User: The target is a methylated-DNA-protein-cysteine methyltransferase related protein from Gammaproteobacteria.

Target sequence: MMASQEFTEKTWAVVASVPPGRVMAYGQVAKMAGFAGYARQVGAVLKAMPEETTLPWHRIVNASGGLSFPVGSEAYTRQRERLEREGVIFSANKIPKSLFWQPLF

Starting nanobody, numbered sequentially along the chain: QVQLVESGGGSVQAGGSLRLSCAASGNISSFLVMGWFRQGPGKEREGVASIFAATSETYYTDSVKGRFTISQDNAKNTIYLQMNSLKPEDTAMYFCAGLRPRLSPTAPNPGEYYWGRGTQVTVSS

The two are predicted to dock like this:
Amino acid sequence: MMASQEFTEKTWAVVASVPPGRVMAYGQVAKMAGFAGYARQVGAVLKAMPEETTLPWHRIVNASGGLSFPVGSEAYTRQRERLEREGVIFSANKIPKSLFWQPLF
Amino acid sequence: QVQLVESGGGSVQAGGSLRLSCAASGNISSFLVMGWFRQGPGKEREGVASIFAATSETYYTDSVKGRFTISQDNAKNTIYLQMNSLKPEDTAMYFCAGLRPRLSPTAPNPGEYYWGRGTQVTVSS
Repeated sequence: MMASQEFTEKTWAVVASVPPGRVMAYGQVAKMAGFAGYARQVGAVLKAMPEETTLPWHRIVNASGGLSFPVGSEAYTRQRERLEREGVIFSANKIPKSLFWQPLF
Repeated sequence: QVQLVESGGGSVQAGGSLRLSCAASGNISSFLVMGWFRQGPGKEREGVASIFAATSETYYTDSVKGRFTISQDNAKNTIYLQMNSLKPEDTAMYFCAGLRPRLSPTAPNPGEYYWGRGTQVTVSS
């Protein structure tokens, strides 16, 4: 089930719009890309990114405010550290809703 | 090279209405999101309203909810801001803005932001 080129490019654009210090949920990315209900496919697009990407995929999180990796894993720690360097604050391993971003705001 | 040109600004008494237009020199359906910002005297620029091209979803800052309506007309390459029940606090330079998607994941984000030069709205009491 490969993402279409249109879906992929729209996903990139939405993700690219998330500024440092803010996050967006996978489902909201899909909805804003015009493909409501495609949160899992957003995850697949981001997982397929080249290692050298400058796309800020680390700013995409679960709707709960949690990261998609197990707490304590290397991947969790890396993503959390990147977000914290950008000013994101975690409370009980969750990012508060006040830090969720809407484009152009 | 896309240009955004605002129009419809002016002076109005409190309680009045104005309709701002933002005409694009290119196809507005190529924008991921377009919107309106404003900057009042001595204040930072703030977002007012935005509209997503693909879904027509709209967002508003709290101070304008229920009074302002953003809309788009793809055939005219234009977005609008209908401003009703205007207050002196709405006095500001209003800017149209749009974000066009990036086609490559390896280049610097966030894609191309386009800004108009602004149109002045003055609301007198």

All structures and outcomes here are computed, and none has been tested experimentally.

Round 1 combines p.Leu32Phe and p.Gly35Asp in the binder's CDR1 with p.Tyr59Val in CDR2. What happens?

Advisor: Leu32 rests against the target's Ala13 and Val14, Gly35 grazes target Leu104, and Tyr59 hydrogen-bonds to target Gln28 while touching Gln102. The variant scores below the parent, the starting design, and has no reliable pose. Valine cannot make that hydrogen bond, but any of the mutations could be responsible.

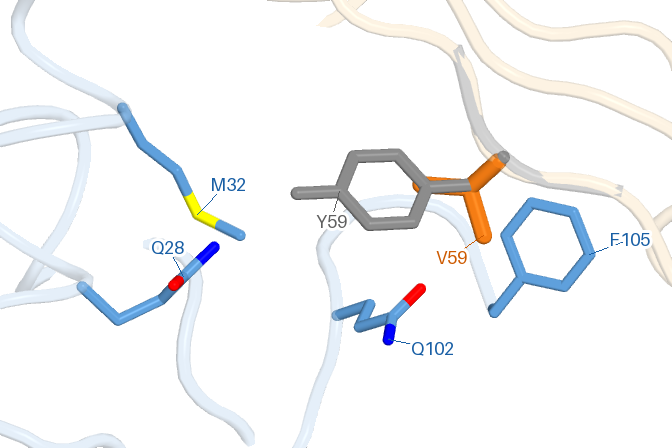
The p.Tyr59Val variant laid onto the parent's pose, with the old side chain gray, the new one orange, and target Gln28, Met32, Gln102 and Phe105 blue. Here and below, any dashes link polar atoms that lie close in one sampled model; the description keeps to bonds found in a majority of the models.

User: Round 2 is p.Phe52Leu, in CDR2.

Advisor: Phe52 lies against the target's Met32 and Pro103. Leucine scores above the parent and is carried forward. It keeps both contacts, so a smaller hydrophobic side chain may fit this spot more comfortably. Elsewhere, binder Tyr59 gains target Pro103 and binder Pro101 gains Glu9 and Lys10, while binder Leu32 loses Val14 and Leu103 loses Glu9.

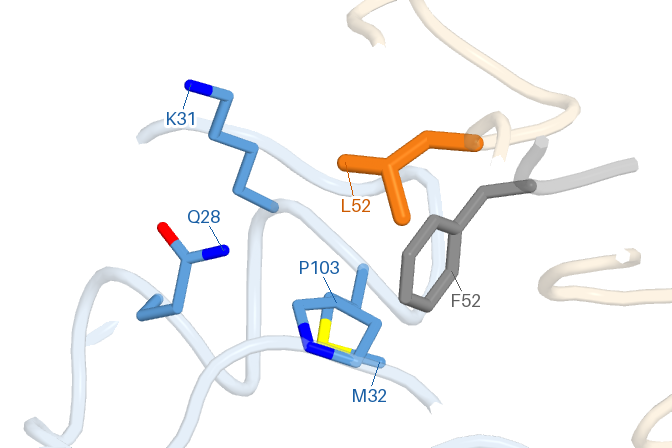
p.Phe52Leu beside target Lys31, Met32 and Pro103.

User: What about round 3, p.Tyr59Phe with p.Tyr113Val?

Advisor: Binder Tyr59 bonds to the target's Gln28 and touches Pro103. Tyr113, in CDR3, meets target Ser17 and Leu104. The pair scores below the parent, with its placement uncertain. Phenylalanine keeps the ring but lacks the hydroxyl for Gln28, a plausible cost that cannot be separated from the other mutation.

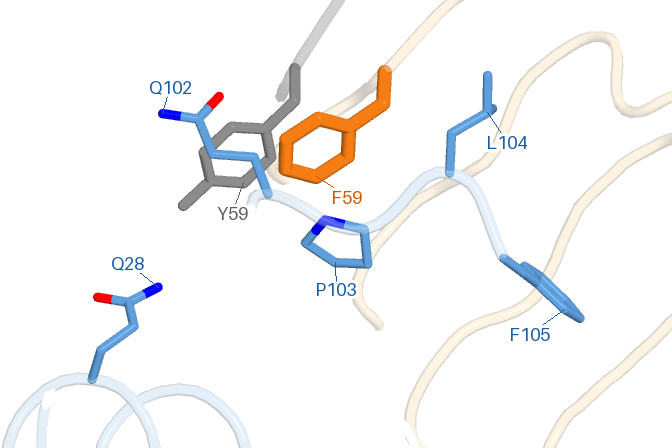
p.Tyr59Phe near target Gln28, Gln102 and Pro103.

User: Round 4 tries p.Leu32Tyr.

Advisor: In this parent, binder Leu32 leans on the target's Lys10. Tyrosine scores far below, and no dependable complex emerges. This mutation is made alone, so the loss belongs to it. A rigid aromatic ring is probably too bulky against the target's helical surface.

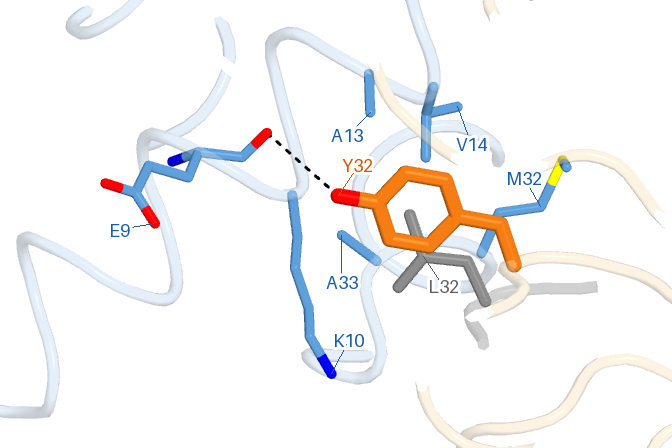
p.Leu32Tyr near target Lys10, Ala13, Val14 and Ala33.

User: How do p.Val33Gln, p.Gly35Ala and p.Leu103Ile fare in round 5?

Advisor: The binder's Val33 contacts target Leu104, which Gly35 also brushes, and its CDR3 Leu103 skims target Trp12. Together they score far below the parent and leave the pose unresolved. A polar glutamine may suit a hydrophobic contact poorly, though its effect is not isolated.

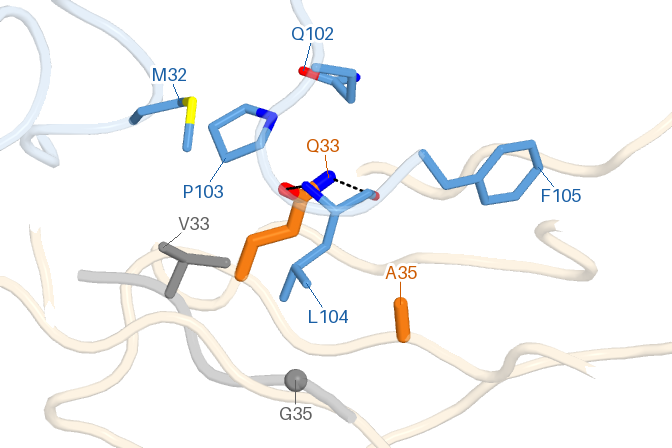
p.Val33Gln and p.Gly35Ala near target Met32, Pro103 and Leu104.

User: Round 6 pairs p.Gly35Asp with p.Pro110Leu.

Advisor: Both binder residues make only light contact, Gly35 with target Leu104 and Pro110 with target Ala16. The variant scores far below the parent and cannot be placed reliably. Such faint contacts explain little. Aspartate may bring charge into a tight space, or losing proline may loosen CDR3.

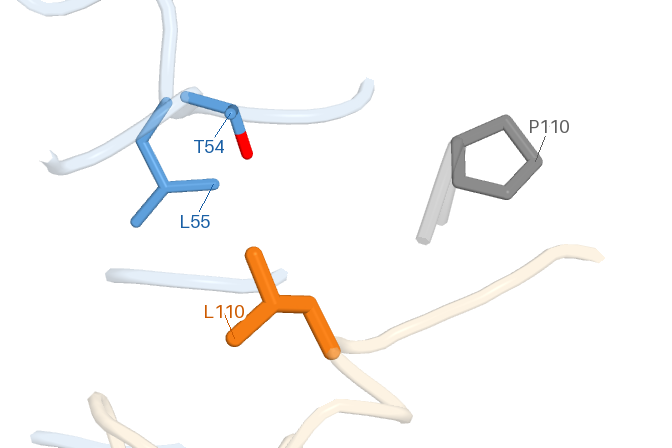
The p.Pro110Leu variant laid onto the parent's pose, with target Thr54 and Leu55.

User: And round 7, p.Leu32Tyr with p.Ser104Arg?

Advisor: Binder Leu32 touches target Lys10, while Ser104, in CDR3, has no consistent partner. This scores far below the parent, without a trustworthy pose. The tyrosine does that by itself in round 4, so little can be learned about the arginine.

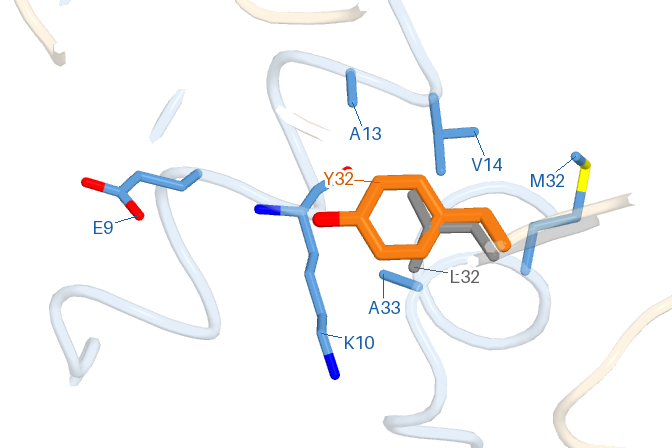
p.Leu32Tyr with target Glu9, Lys10, Val14 and Met32.

User: Round 8 brings p.Gly35Asp and p.Leu99Ile.

Advisor: Binder Gly35 grazes target Leu104, and Leu99, in CDR3, sits against target Ala13. The result scores far below the parent, and the docking is uncertain. Asp35 recurs in lower-scoring variants, which makes it a suspect, but isoleucine's branch near the backbone could also disturb the loop.

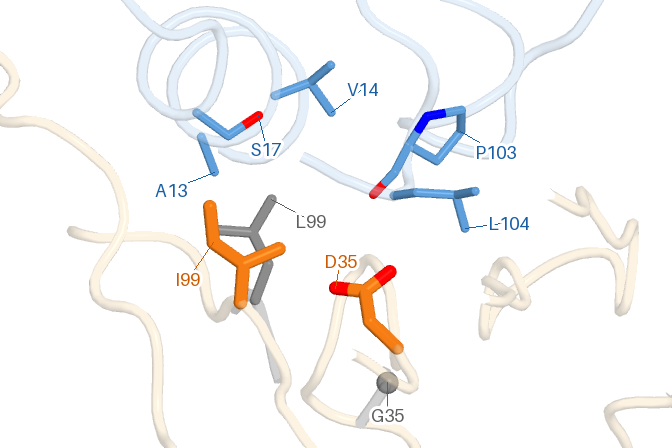
p.Leu99Ile and p.Gly35Asp near target Ala13, Ser17 and Leu104.

User: What does p.Tyr113Gly do in round 9?

Advisor: It removes the binder ring that touches target Ser17 and Leu104. The variant scores about level with the parent, which stays. Gly113 makes no lasting contact, so the ring appears dispensable here. That points suspicion in round 3 toward the loss of Tyr59.

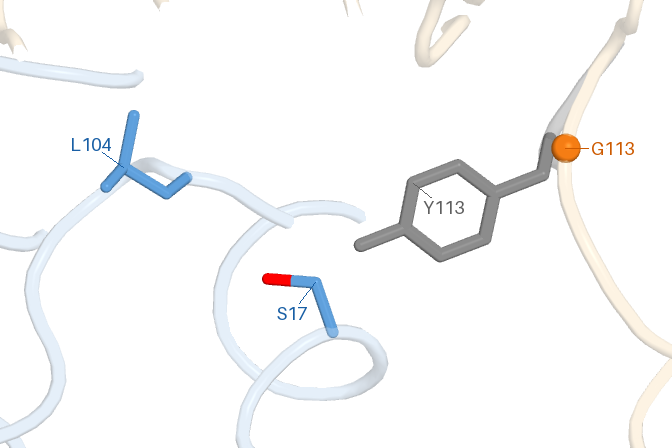
p.Tyr113Gly beside target Ser17 and Leu104.

User: Round 10 is p.Tyr59Arg with p.Tyr113Ala.

Advisor: Binder Tyr59 engages target Gln28 and Pro103, and Tyr113 touches target Ser17 and Leu104. The pair scores below the parent, with no clear binding arrangement. Since position 113 tolerates glycine, Arg59 is the likelier cause. It can donate hydrogen bonds, but lacks the ring and brings positive charge near target Lys31.

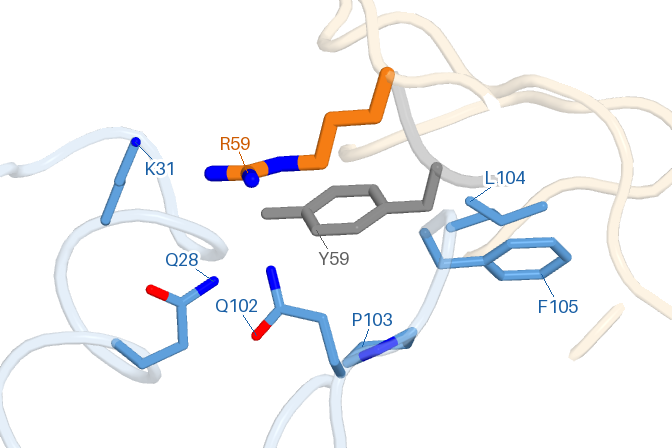
p.Tyr59Arg near target Gln28, Lys31 and Pro103.

User: Round 11 makes p.Ser104Gly and p.Ala107Leu, both in CDR3.

Advisor: Binder Ser104 has no regular contact, while Ala107 forms a backbone hydrogen bond with target Thr54. The variant scores far above the parent and replaces it.

Gly104 now makes a backbone hydrogen bond with target Glu9, and Leu107 brushes target Trp12. Binder Pro108 settles against target Trp12 and Met49, while binder Pro105 gives up Trp12 and its hydrogen bonds to Thr53 and Thr54. Binder Val33 also gains target Met32. Glycine's flexibility and leucine's hydrophobic bulk may let the loop reseat, but neither can be credited alone.

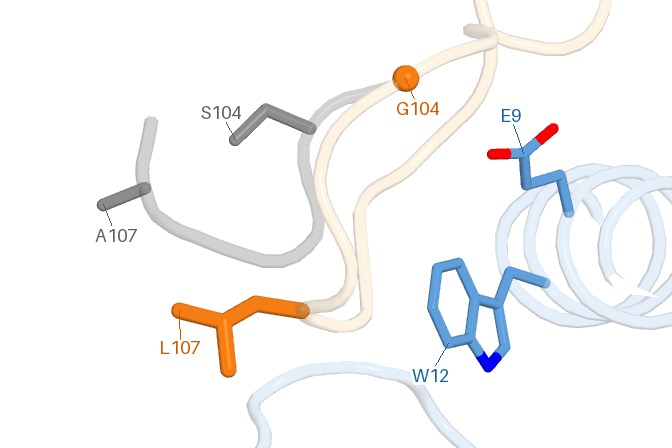
p.Ser104Gly and p.Ala107Leu with target Glu9 and Trp12, the old binder laid onto the new pose.

User: What of p.Leu52Met, p.Gly98Met and p.Gly111Lys in round 12?

Advisor: Binder Leu52 rests on target Met32 and Pro103. In CDR3, Gly98 just reaches target Phe105 and Gly111 just reaches Ala13. These score far below the parent, and the complex is poorly defined. Methionine may crowd position 98, or lysine may put charge against a nonpolar patch, but the causes are entangled.

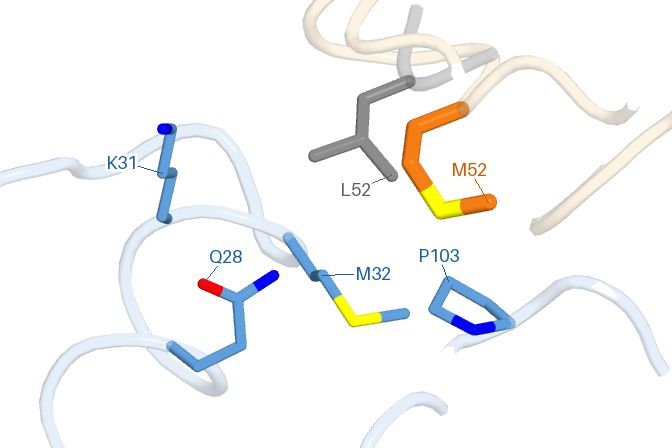
p.Leu52Met near target Lys31, Met32 and Pro103.

User: Round 13 tests p.Asn109Leu.

Advisor: This CDR3 asparagine lightly touches the target's Trp12, Ala13 and Leu55. Leucine scores roughly even with the parent and is not kept. It only skims target Trp12, Ala13 and Ala16, perhaps burying too little surface to matter. Binder Val33, Ser50 and Tyr113 gain contacts along the target's tail and binder Pro108 loses target Pro50, with no net benefit.

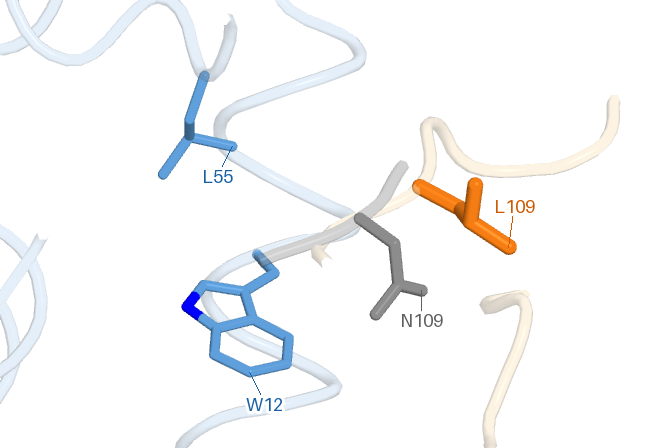
p.Asn109Leu beside target Trp12 and Leu55.

User: In round 14, how do p.Leu52Tyr and p.Leu103Phe compare?

Advisor: Binder Leu52 contacts target Met32 and Pro103, and binder Leu103 contacts target Glu9. The aromatic pair scores far below the parent and yields no convincing pose. Round 2 favors leucine over a ring at 52, but phenylalanine there still docks, so the added hydroxyl or Phe103 may contribute.

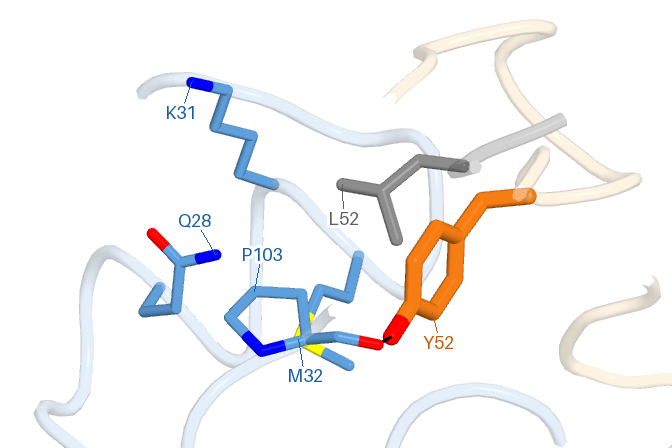
p.Leu52Tyr near target Gln28, Met32 and Pro103.

User: Round 15 combines p.Val33Leu, p.Tyr59Asp and p.Gly98Asp.

Advisor: Binder Val33 touches target Met32 and Phe105. Tyr59 bonds to target Gln28 and lies along Gln102 and Pro103, and Gly98 grazes target Phe105. The combination scores far below the parent, its pose undetermined. Losing the tyrosine and placing a charge near Phe105 are both plausible costs.

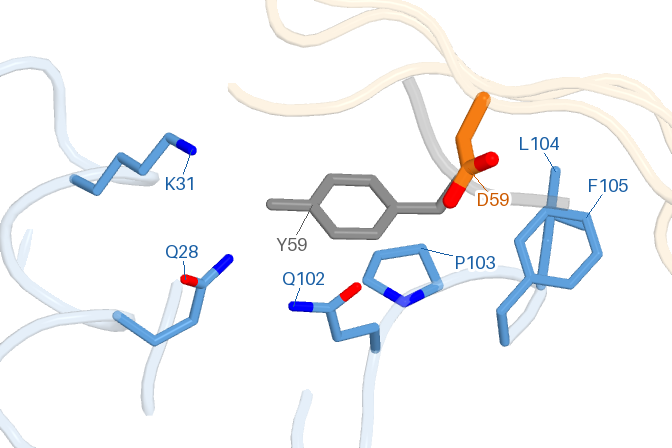
p.Tyr59Asp near target Gln28, Gln102 and Pro103.

User: Round 16 combines p.Val33Leu, p.Thr55Ser and p.Gly111Ile.

Advisor: Binder Val33 touches target Met32 and Phe105, Thr55 in CDR2 meets target Lys31, and Gly111 brushes target Ala13. This variant scores above the parent and takes its place.

Leu33 adds target Pro103 to valine's contacts, Ser55 keeps Lys31, and Ile111 covers Ala13, Ala16 and Ser17. Binder Gly47 gains a backbone hydrogen bond with target Phe105, Leu99 gains Phe105, and Leu107 sits more firmly on Trp12. Binder Gly104 loses its bond to target Glu9, and Pro108 leaves Trp12 and Met49. Fuller hydrophobic packing probably helps, though no mutation is isolated. Leu33's presence here also suggests the aspartates are the trouble in round 15.

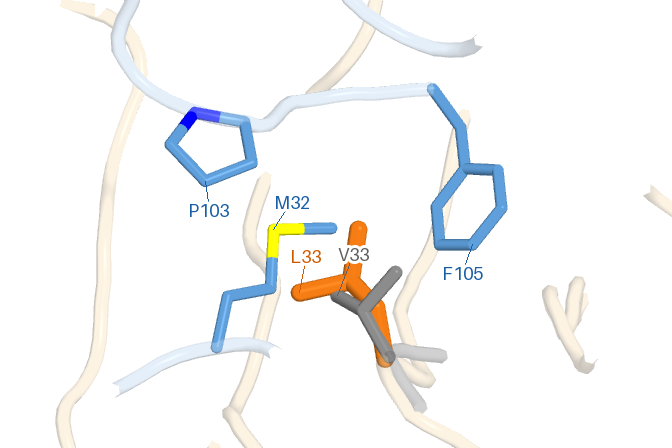
p.Val33Leu beside target Met32, Pro103 and Phe105.

User: Which design is best overall?

Advisor: The round 16 design, which scores far above the start and has a confidently predicted interface. It carries p.Val33Leu, p.Phe52Leu, p.Thr55Ser, p.Ser104Gly, p.Ala107Leu and p.Gly111Ile.

Its sequence: QVQLVESGGGSVQAGGSLRLSCAASGNISSFLLMGWFRQGPGKEREGVASILAASSETYYTDSVKGRFTISQDNAKNTIYLQMNSLKPEDTAMYFCAGLRPRLGPTLPNPIEYYWGRGTQVTVSS

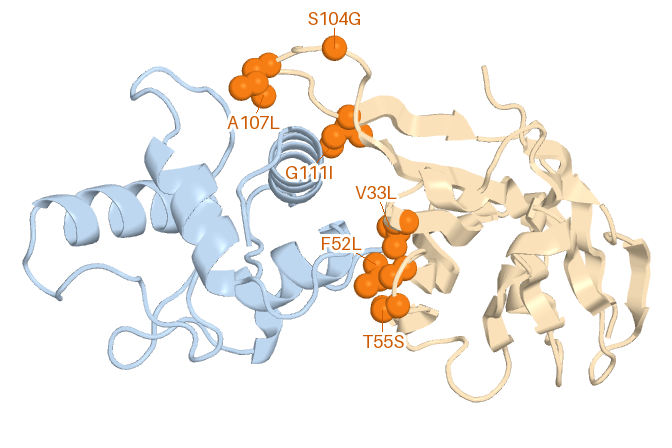
The final complex, with the target pale blue, the binder pale orange and side chains that differ from the start as orange spheres.

User: What does this target want from a binder?

Advisor: The predictions favor hydrophobic cover for the target's terminal Phe105, supplied by binder Leu33, Phe37, Ala97, Leu99 and Tyr113, although Tyr113 appears dispensable in an earlier parent. Binder Gly47 and Ser50 hydrogen-bond to the backbone of that tail.

Around target Gln28, Lys31 and Met32, they favor leucine at binder position 52, Glu57 for a salt bridge to Lys31, and Tyr59, whose hydroxyl reaches Gln28 while its ring lies on Gln102 and Pro103. Along the target helix from Lys10 to Ser17, they favor nonpolar, nonaromatic side chains: binder Leu32, Pro101, Leu107, Pro110 and Ile111, with a flexible Gly104 in the loop.

The clearest thing to avoid is tyrosine at binder position 32. Replacing Tyr59, adding a side chain at Gly35 or Gly98, and putting charge at 111 also look unfavorable, though that evidence comes only from combined mutations.